The target is a GIY-YIG domain-containing protein from Bacteroidota.

Target sequence: MKHFVYILFSETANKYYIGETNNLERRLEEHLSHFFENSFTKIAEDWELFLKIECKDIFEARKIERHIKKMKSKKYLENLKKYPEIIKKLKEK

Starting binder: DVSEAAVEAARALLRPDVSDEERRRIADGVVELFEENPGMSRRAQGKVRLIASVRRNLGDDAIARRLFDVLRRQ

Predicted complex (target, then binder):
């Protein structure tokens, strides 16, 4: 069962949101339904999808999600988008 | 409410069972709603912006560009 790690970015808040899901469309529908009503998304009105990472299963997705959250680095996130081989190596670990 | 109608129409762009031709027609309709209704709510604009960013990520840059262009004019 495929899973996804997704990253949203708000330029006005200068913040990233990192999540994982087995159904990206449904998860985005949930964000659309709760946009500006939940504490996380309430802080800005310009959230965009920054990066989507397709994973083979929930274990791979959670491993990658935890790694990305641990780095806590805008530069690292920008590099993930610029250099796809970083994600490939994370998947091989 | 026109804001609600625009968001509801745009949500269809996220459905996997919509043909490319139908997606283009939906995007045109959403653009028309924004063009005919300047000052649409910031909340609605933000939701459509999120949808547009998803379409860009899926390789539908033409649809995303049309949506971003109309949002910029608001």
């Amino acid at each position: 069962m495929k899973h996804f790690v997704y990253i949203l970015f708000s330029e006005t808040a200068n913040k990233y949101y990192i999540g994982e899901t087995n159904n990206l469309e449904r998860r985005l529908e949930e964000h659309l339904s709760h946009f500006f009503e939940n504490s996380f998304t309430k802080i800005a009105e310009d959230w965009e999808l920054f990066l989507k990472i397709e994973c083979k299963d929930i274990f791979e997705a959670r491993k990658i999600e935890r790694h990305i959250k641990k780095m806590k680095s805008k530069k690292y996130l920008e590099n993930l988008k610029k250099y796809p081989e970083i994600i490939k190596k994370l998947k091989e670990k | 409410d026109v804001s609600e109608a625009a968001v509801e129409a745009a949500r269809a762009l996220l459905r996997p069972d919509v043909s490319d031709e139908e997606r283009r027609r939906i995007a045109d309709g959403v653009v028309e709603l924004f063009e005919e209704n300047p000052g649409m709510s910031r909340r609605a604009q933000g939701k459509v912006r999120l949808i547009a960013s998803v379409r860009r990520n899926l390789g539908d840059d033409a649809i995303a560009r049309r949506l971003f262009d109309v949002l910029r004019r608001q």

All structures and binding outcomes here are computed, and none is measured.

## Mutant 1

The binder mutations are R to N at position 11, L to H at 14 and S to L at 53. R11 forms a salt bridge with target E29, L14 grazes target E25, E29 and L32, and S53 lies against target E48 and L49, hydrogen-bonding to the latter's backbone.

The mutant's predicted affinity decreases, and the starting binder remains the parent. No reliable pose emerges. Losing the salt bridge or the serine hydroxyl could contribute.

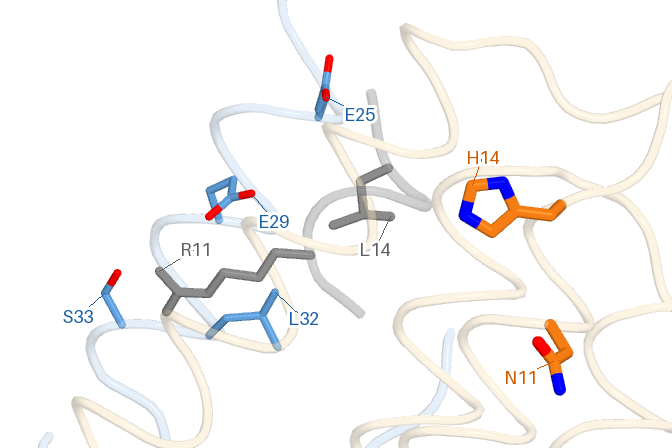
L14H and R11N overlaid on the parent's pose, with old side chains gray, new ones orange, and target E25, E29, L32 and S33 blue. Here and below, any dashes link polar atoms that lie close in one sampled model; the text counts only contacts that most of the models share.

## Mutant 2

The mutations are A to L at position 10, L to E at 14 and G to H at 59. A10 and G59 make no stable target contact, while L14 skims target E25, E29 and L32.

Modelled affinity sinks far below the parent's. The pose is uncertain, but the two target glutamates may repel a glutamate at 14.

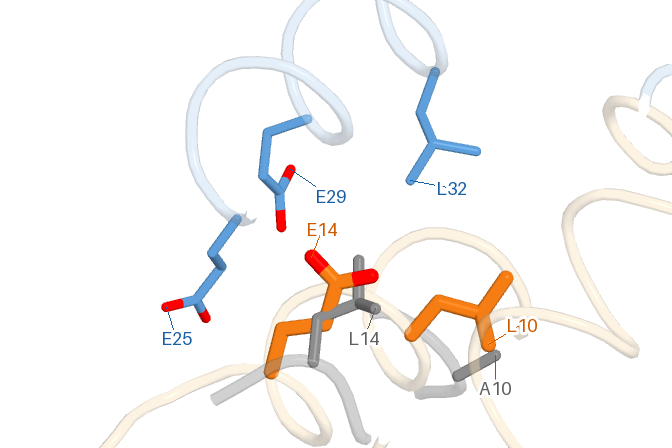
L14E and A10L overlaid on the parent's pose, near target E25, E29 and L32.

## Mutant 3

The binder takes R to T at position 11, L to Q at 50 and V to Y at 54. R11 pairs with target E29. On binder helix 3, L50 rests on target L32 and E48, and V54 on target L28 and L49.

With these modifications, predicted affinity falls sharply. The binder cannot be placed reliably. Added polarity and bulk may both fit poorly against the target's leucines.

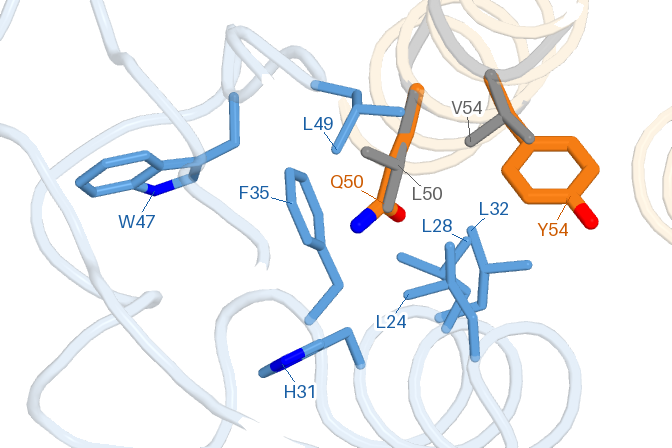
L50Q and V54Y overlaid on the parent's pose, with target residues including L28, L32 and L49.

## Mutant 4

The sole mutation is L to K at position 14, on binder helix 1, where leucine brushes target E25, E29 and L32.

Computed binding is far down against the parent, with no dependable pose. Despite the nearby glutamates, lysine is a poor replacement, which suggests that nonpolar character matters more here than complementary charge.

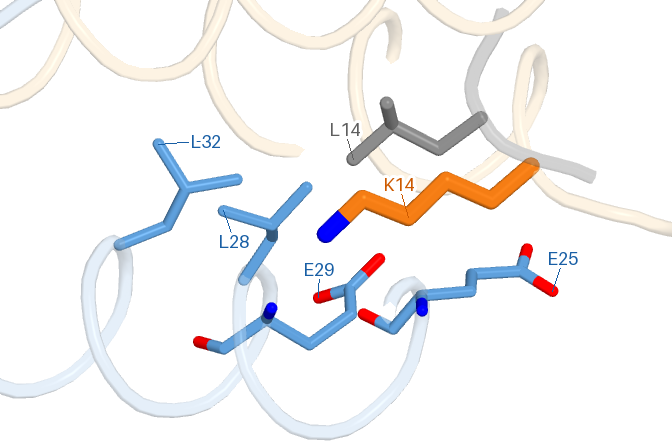
L14K overlaid on the parent's pose, beside target E25, L28, E29 and L32.

## Mutant 5

The mutations are S to N at position 53 and N to D at 57. Both original residues touch target L49, and S53 also bonds to its backbone and contacts target E48.

The pair greatly reduces predicted affinity and leaves the pose unresolved. Asparagine may crowd position 53, or aspartate may sit badly near the target's backbone carbonyls.

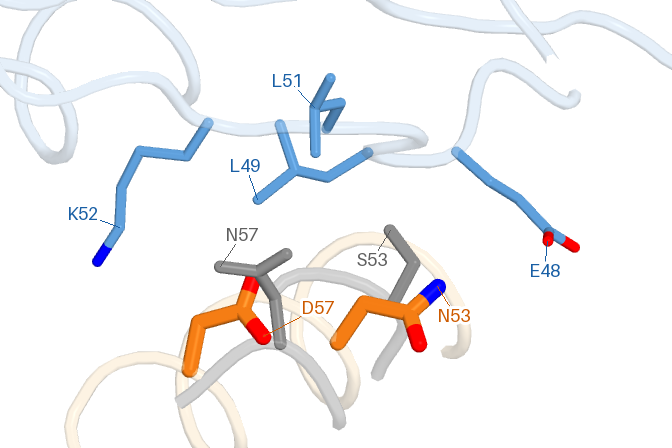
N57D and S53N with target E48, L49, L51 and K52.

## Mutant 6

The mutation is L to P at position 58, at the end of binder helix 3, where leucine just reaches target K52.

Predicted binding remains comparable, and the parent is kept. P58 has no lasting contact, and binder N57 loses its packing against target L49. Proline is perhaps tolerated because the helix is already ending.

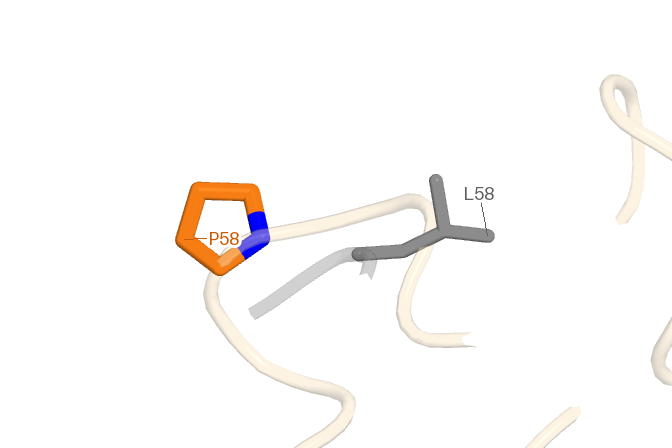
L58P, with the parent overlaid on the mutant's pose.

## Mutant 7

The mutation is S to F at position 53. The serine fits against target E48 and L49 and hydrogen-bonds to the L49 backbone.

The mutant's computed affinity decreases steeply, and no trustworthy pose is found. Phenylalanine has no hydroxyl and probably lacks room. A need for a small residue would also fit the losses in mutants carrying leucine or asparagine here.

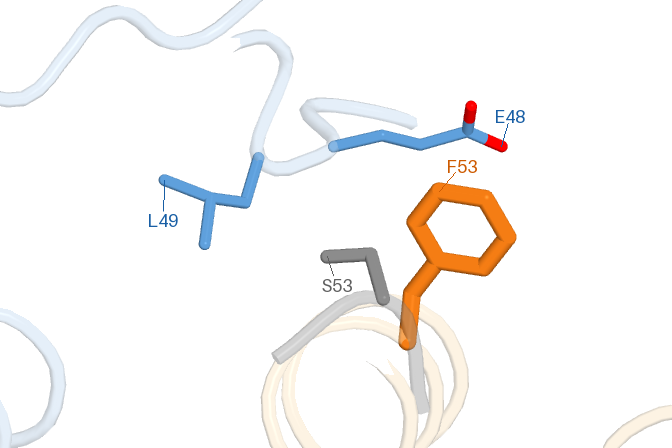
S53F with target E48 and L49.

## Mutant 8

The mutation is N to Q at position 57, where asparagine on binder helix 3 leans on target L49.

Affinity is predicted to rise above the parent's, and this mutant becomes the parent. Q57 keeps the packing and adds a hydrogen bond to the backbone of target F50. The extra methylene likely brings the amide within reach of that strand.

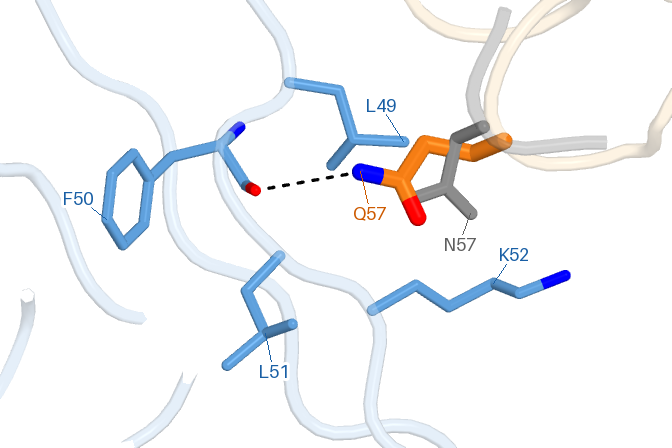
N57Q with target L49, F50, L51 and K52.

## Mutant 9

Binder helix 3 takes G to Q at position 46, K to R at 47 and V to L at 48. G46 grazes target E45 and W47, K47 lies on target L32 and bonds to its backbone, and V48 has no stable target contact.

So modified, the binder's predicted affinity falls a long way. Without a reliable pose the cause is unclear, though all three residues grow and may cause crowding.

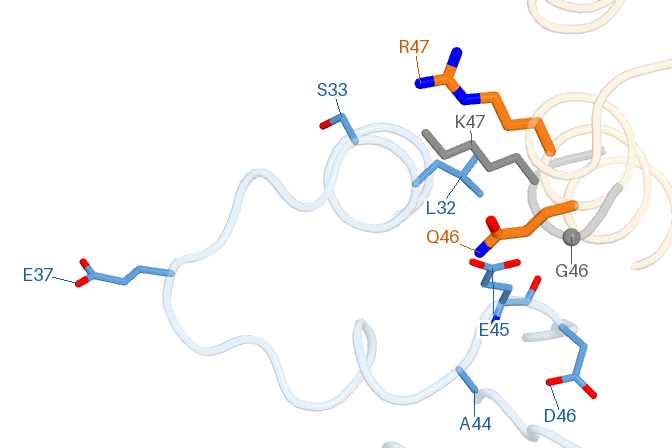
K47R and G46Q with target residues including L32, S33, E45 and D46.

## Mutant 10

The mutations are L to Q at position 14, V to T at 54 and R to H at 56. L14 brushes target E25, E29 and L32, V54 sits on target L28 and L49, and R56 forms a salt bridge with target E48.

Modelled binding is down against the parent. Q14 and H56 make no lasting contact, while T54 retains valine's partners. Binder R43 gains packing on target H34 but loses a salt bridge to target E37, and binder Q57 gains a bond to the target K52 backbone. The lost bridges and added polarity plausibly outweigh these gains.

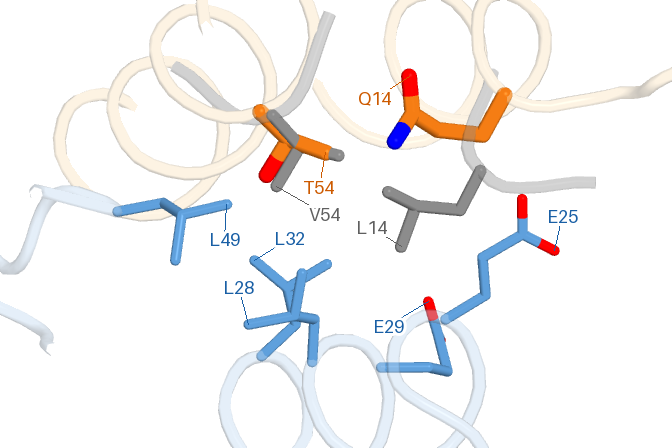
V54T and L14Q with target E25, L28, E29, L32 and L49.

## Mutant 11

The mutation is A to G at position 12, a binder site with no persistent target contact.

The substitution strongly reduces predicted affinity and leaves the pose uncertain. Contacts do not explain this, but glycine's flexibility may destabilize helix 1.

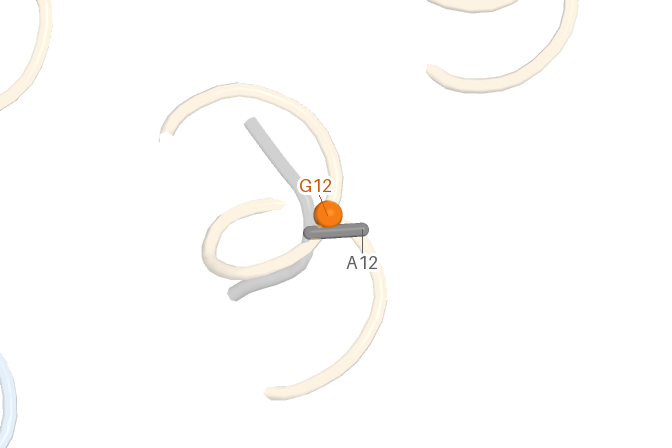
A12G overlaid on the parent's pose.

## Mutant 12

The mutations are R to Q at position 11, R to M at 42 and R to P at 56. R11 packs and pairs with target E29 and bonds to the target L32 backbone. R42 skims target E45, and R56 pairs with target E48.

Computed binding deteriorates severely, with no dependable pose. Removing three positive charges facing an acidic surface is a likely cost, and proline may also distort helix 3.

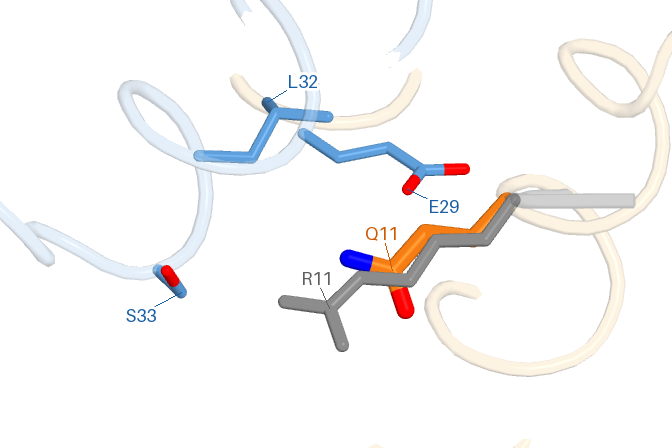
R11Q with target E29, L32 and S33.

## Mutant 13

The mutations are L to Y at position 14 and L to D at 58. Both leucines make only glancing contact, L14 with target E25, E29 and L32, and L58 with target K52.

The mutant's predicted affinity increases, making it the parent. D58 forms a salt bridge with target K52, and binder Q57 bonds to that lysine's backbone. Y14 touches the target only lightly, and binder V54 loses its packing on target L28. The new charge pair is a plausible cause, though neither mutation is tested alone.

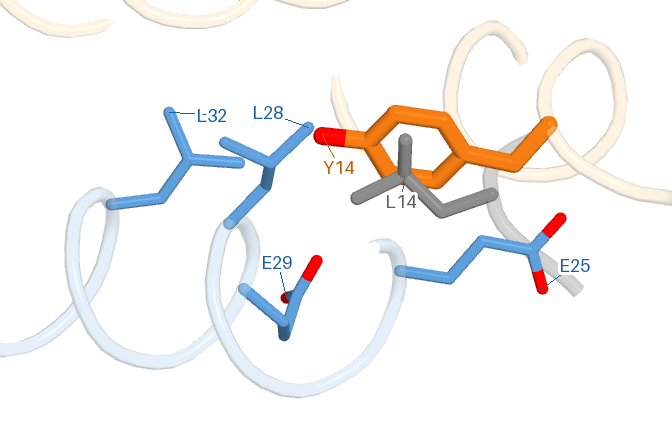
L14Y with target E25, L28, E29 and L32.

## Mutant 14

The mutations are Y to L at position 14, R to Q at 42 and D to Y at 58. Y14 grazes target E25, L28, E29 and L32, R42 brushes target E45, and D58 pairs with target K52.

Affinity is expected to stay level with the parent, which is retained. L14 settles against target E29 as binder R11 loses packing there, and Q42 still brushes target E45. Binder Y58 and Q57 lie against target K52, and V54 regains target L28. The added packing may offset the lost salt bridge.

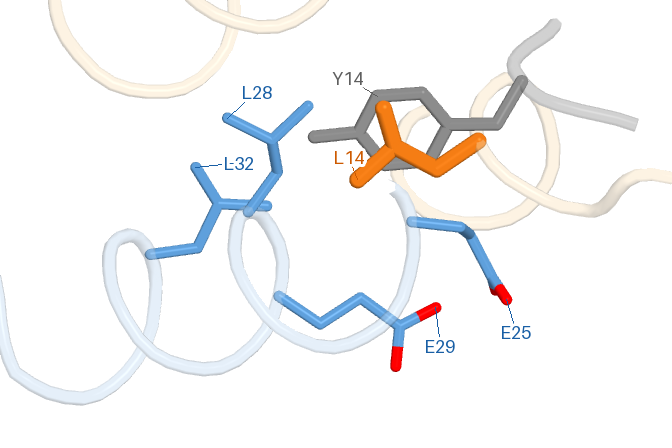
Y14L with target E25, L28, E29 and L32.

## Mutant 15

The mutation is D to T at position 61, on binder helix 4, where aspartate makes no stable target contact.

With this change, modelled affinity holds steady, and the parent stays. T61 makes no lasting contact either. Binder Y14 gains a hydrogen bond to target E29 and V54 meets target L28, apparently to little effect.

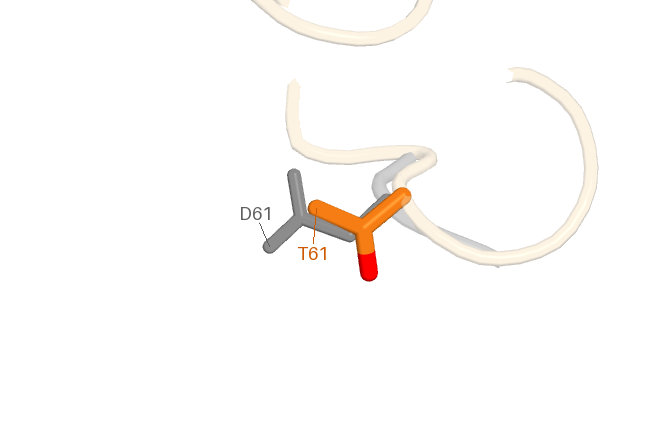
D61T on the binder.

## Mutant 16

The mutations are P to K at position 16, R to T at 43 and L to Y at 50. P16, in a loop, just reaches target E25. R43 rests on target F36, and L50 on target L32 and E48.

Predicted binding is down against the parent. K16 lies against target E25, and T43 keeps target F36. Y50 contacts target L28, L32 and F35 and bonds to the L28 backbone. Packing shifts around binder R11, Y14 and V54, and binder R49 loses its salt bridge to target E48. A looser hold on E48 may cost more than the new contacts return.

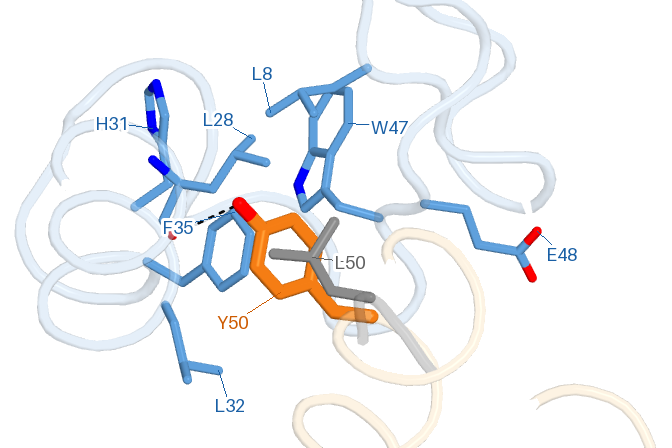
L50Y with target residues including L28, L32, F35 and E48.

## Mutant 17

The mutations are D to S at position 1, Y to L at 14 and D to T at 61. Neither aspartate has a stable target contact, and Y14 skims target E25, L28, E29 and L32.

The substitutions enhance predicted affinity, and all three pass into the new parent. L14 packs against target E29 and binder V54 regains target L28, while S1 and T61 stay off the interface. Closer packing or less negative charge may help. Credit is uncertain, since T61 alone and L14 in another combination left predicted binding level.

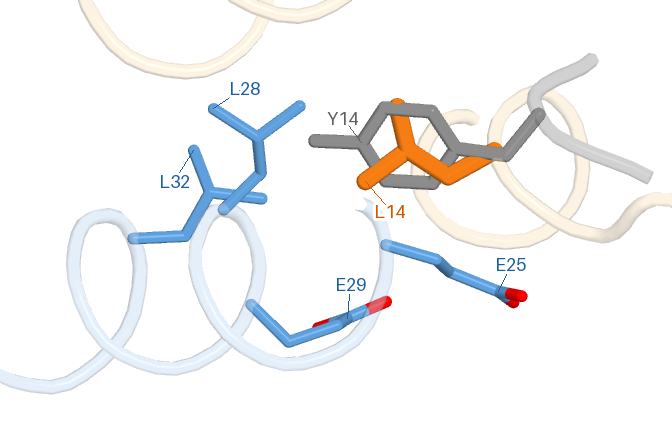
Y14L beside target E25, L28, E29 and L32.

## Mutant 18

The mutations are R to K at position 15, P to E at 16 and F to V at 68. Loop residues R15 and P16 graze target E25, and F68 on binder helix 4 lies against target E48.

Computed binding deteriorates greatly. K15 still grazes target E25, but E16 and V68 have no lasting contact, and binder L14 loses its packing on target E29. Valine may be too short to replace the ring, and target E25 may repel the new glutamate.

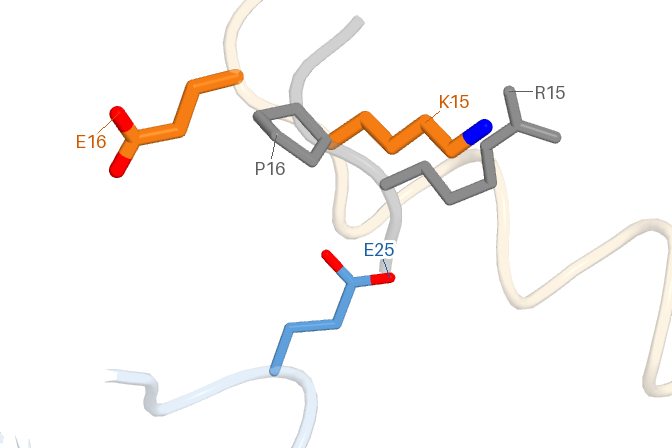
R15K and P16E with target E25.

## Final design

Mutant 17 is the best overall, with predicted binding far better than the starting binder's. It carries D to S at position 1, N to Q at 57, L to D at 58 and D to T at 61.

Final binder: SVSEAAVEAARALLRPDVSDEERRRIADGVVELFEENPGMSRRAQGKVRLIASVRRQDGDTAIARRLFDVLRRQ

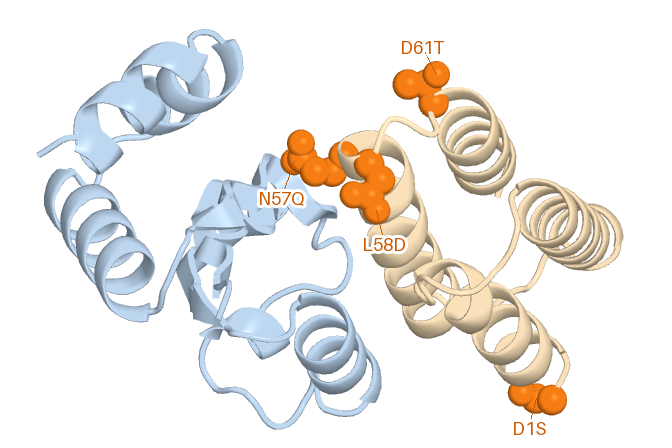
The final complex, with the target pale blue, the binder pale orange and side chains that differ from the start as orange spheres.

## What the target wants

The predictions favor an interface built on binder helix 3. Nonpolar L50, I51 and V54 cover the target's L28, L32 and L49, while binder K47, S53 and Q57 hydrogen-bond to target backbone. Single mutations support a small serine at 53 and glutamine at 57, which in the final complex bonds to target L51 and K52.

Around this core, the favored design matches charges: binder R11 with target E29, R42 and R43 with target E45, R49 and R56 with target E48, and D58 with target K52, where tyrosine packing may also serve. Binder position 14 does best with leucine or tyrosine, and F68 adds packing against target E48.

The predictions most directly disfavor lysine at binder position 14, a bulky ring at 53 and glycine at 12. With less certainty, because the mutations come in groups, they also argue against removing the interface arginines, enlarging positions 46 to 48, putting polar or aromatic residues at 50 and 54, and shrinking F68.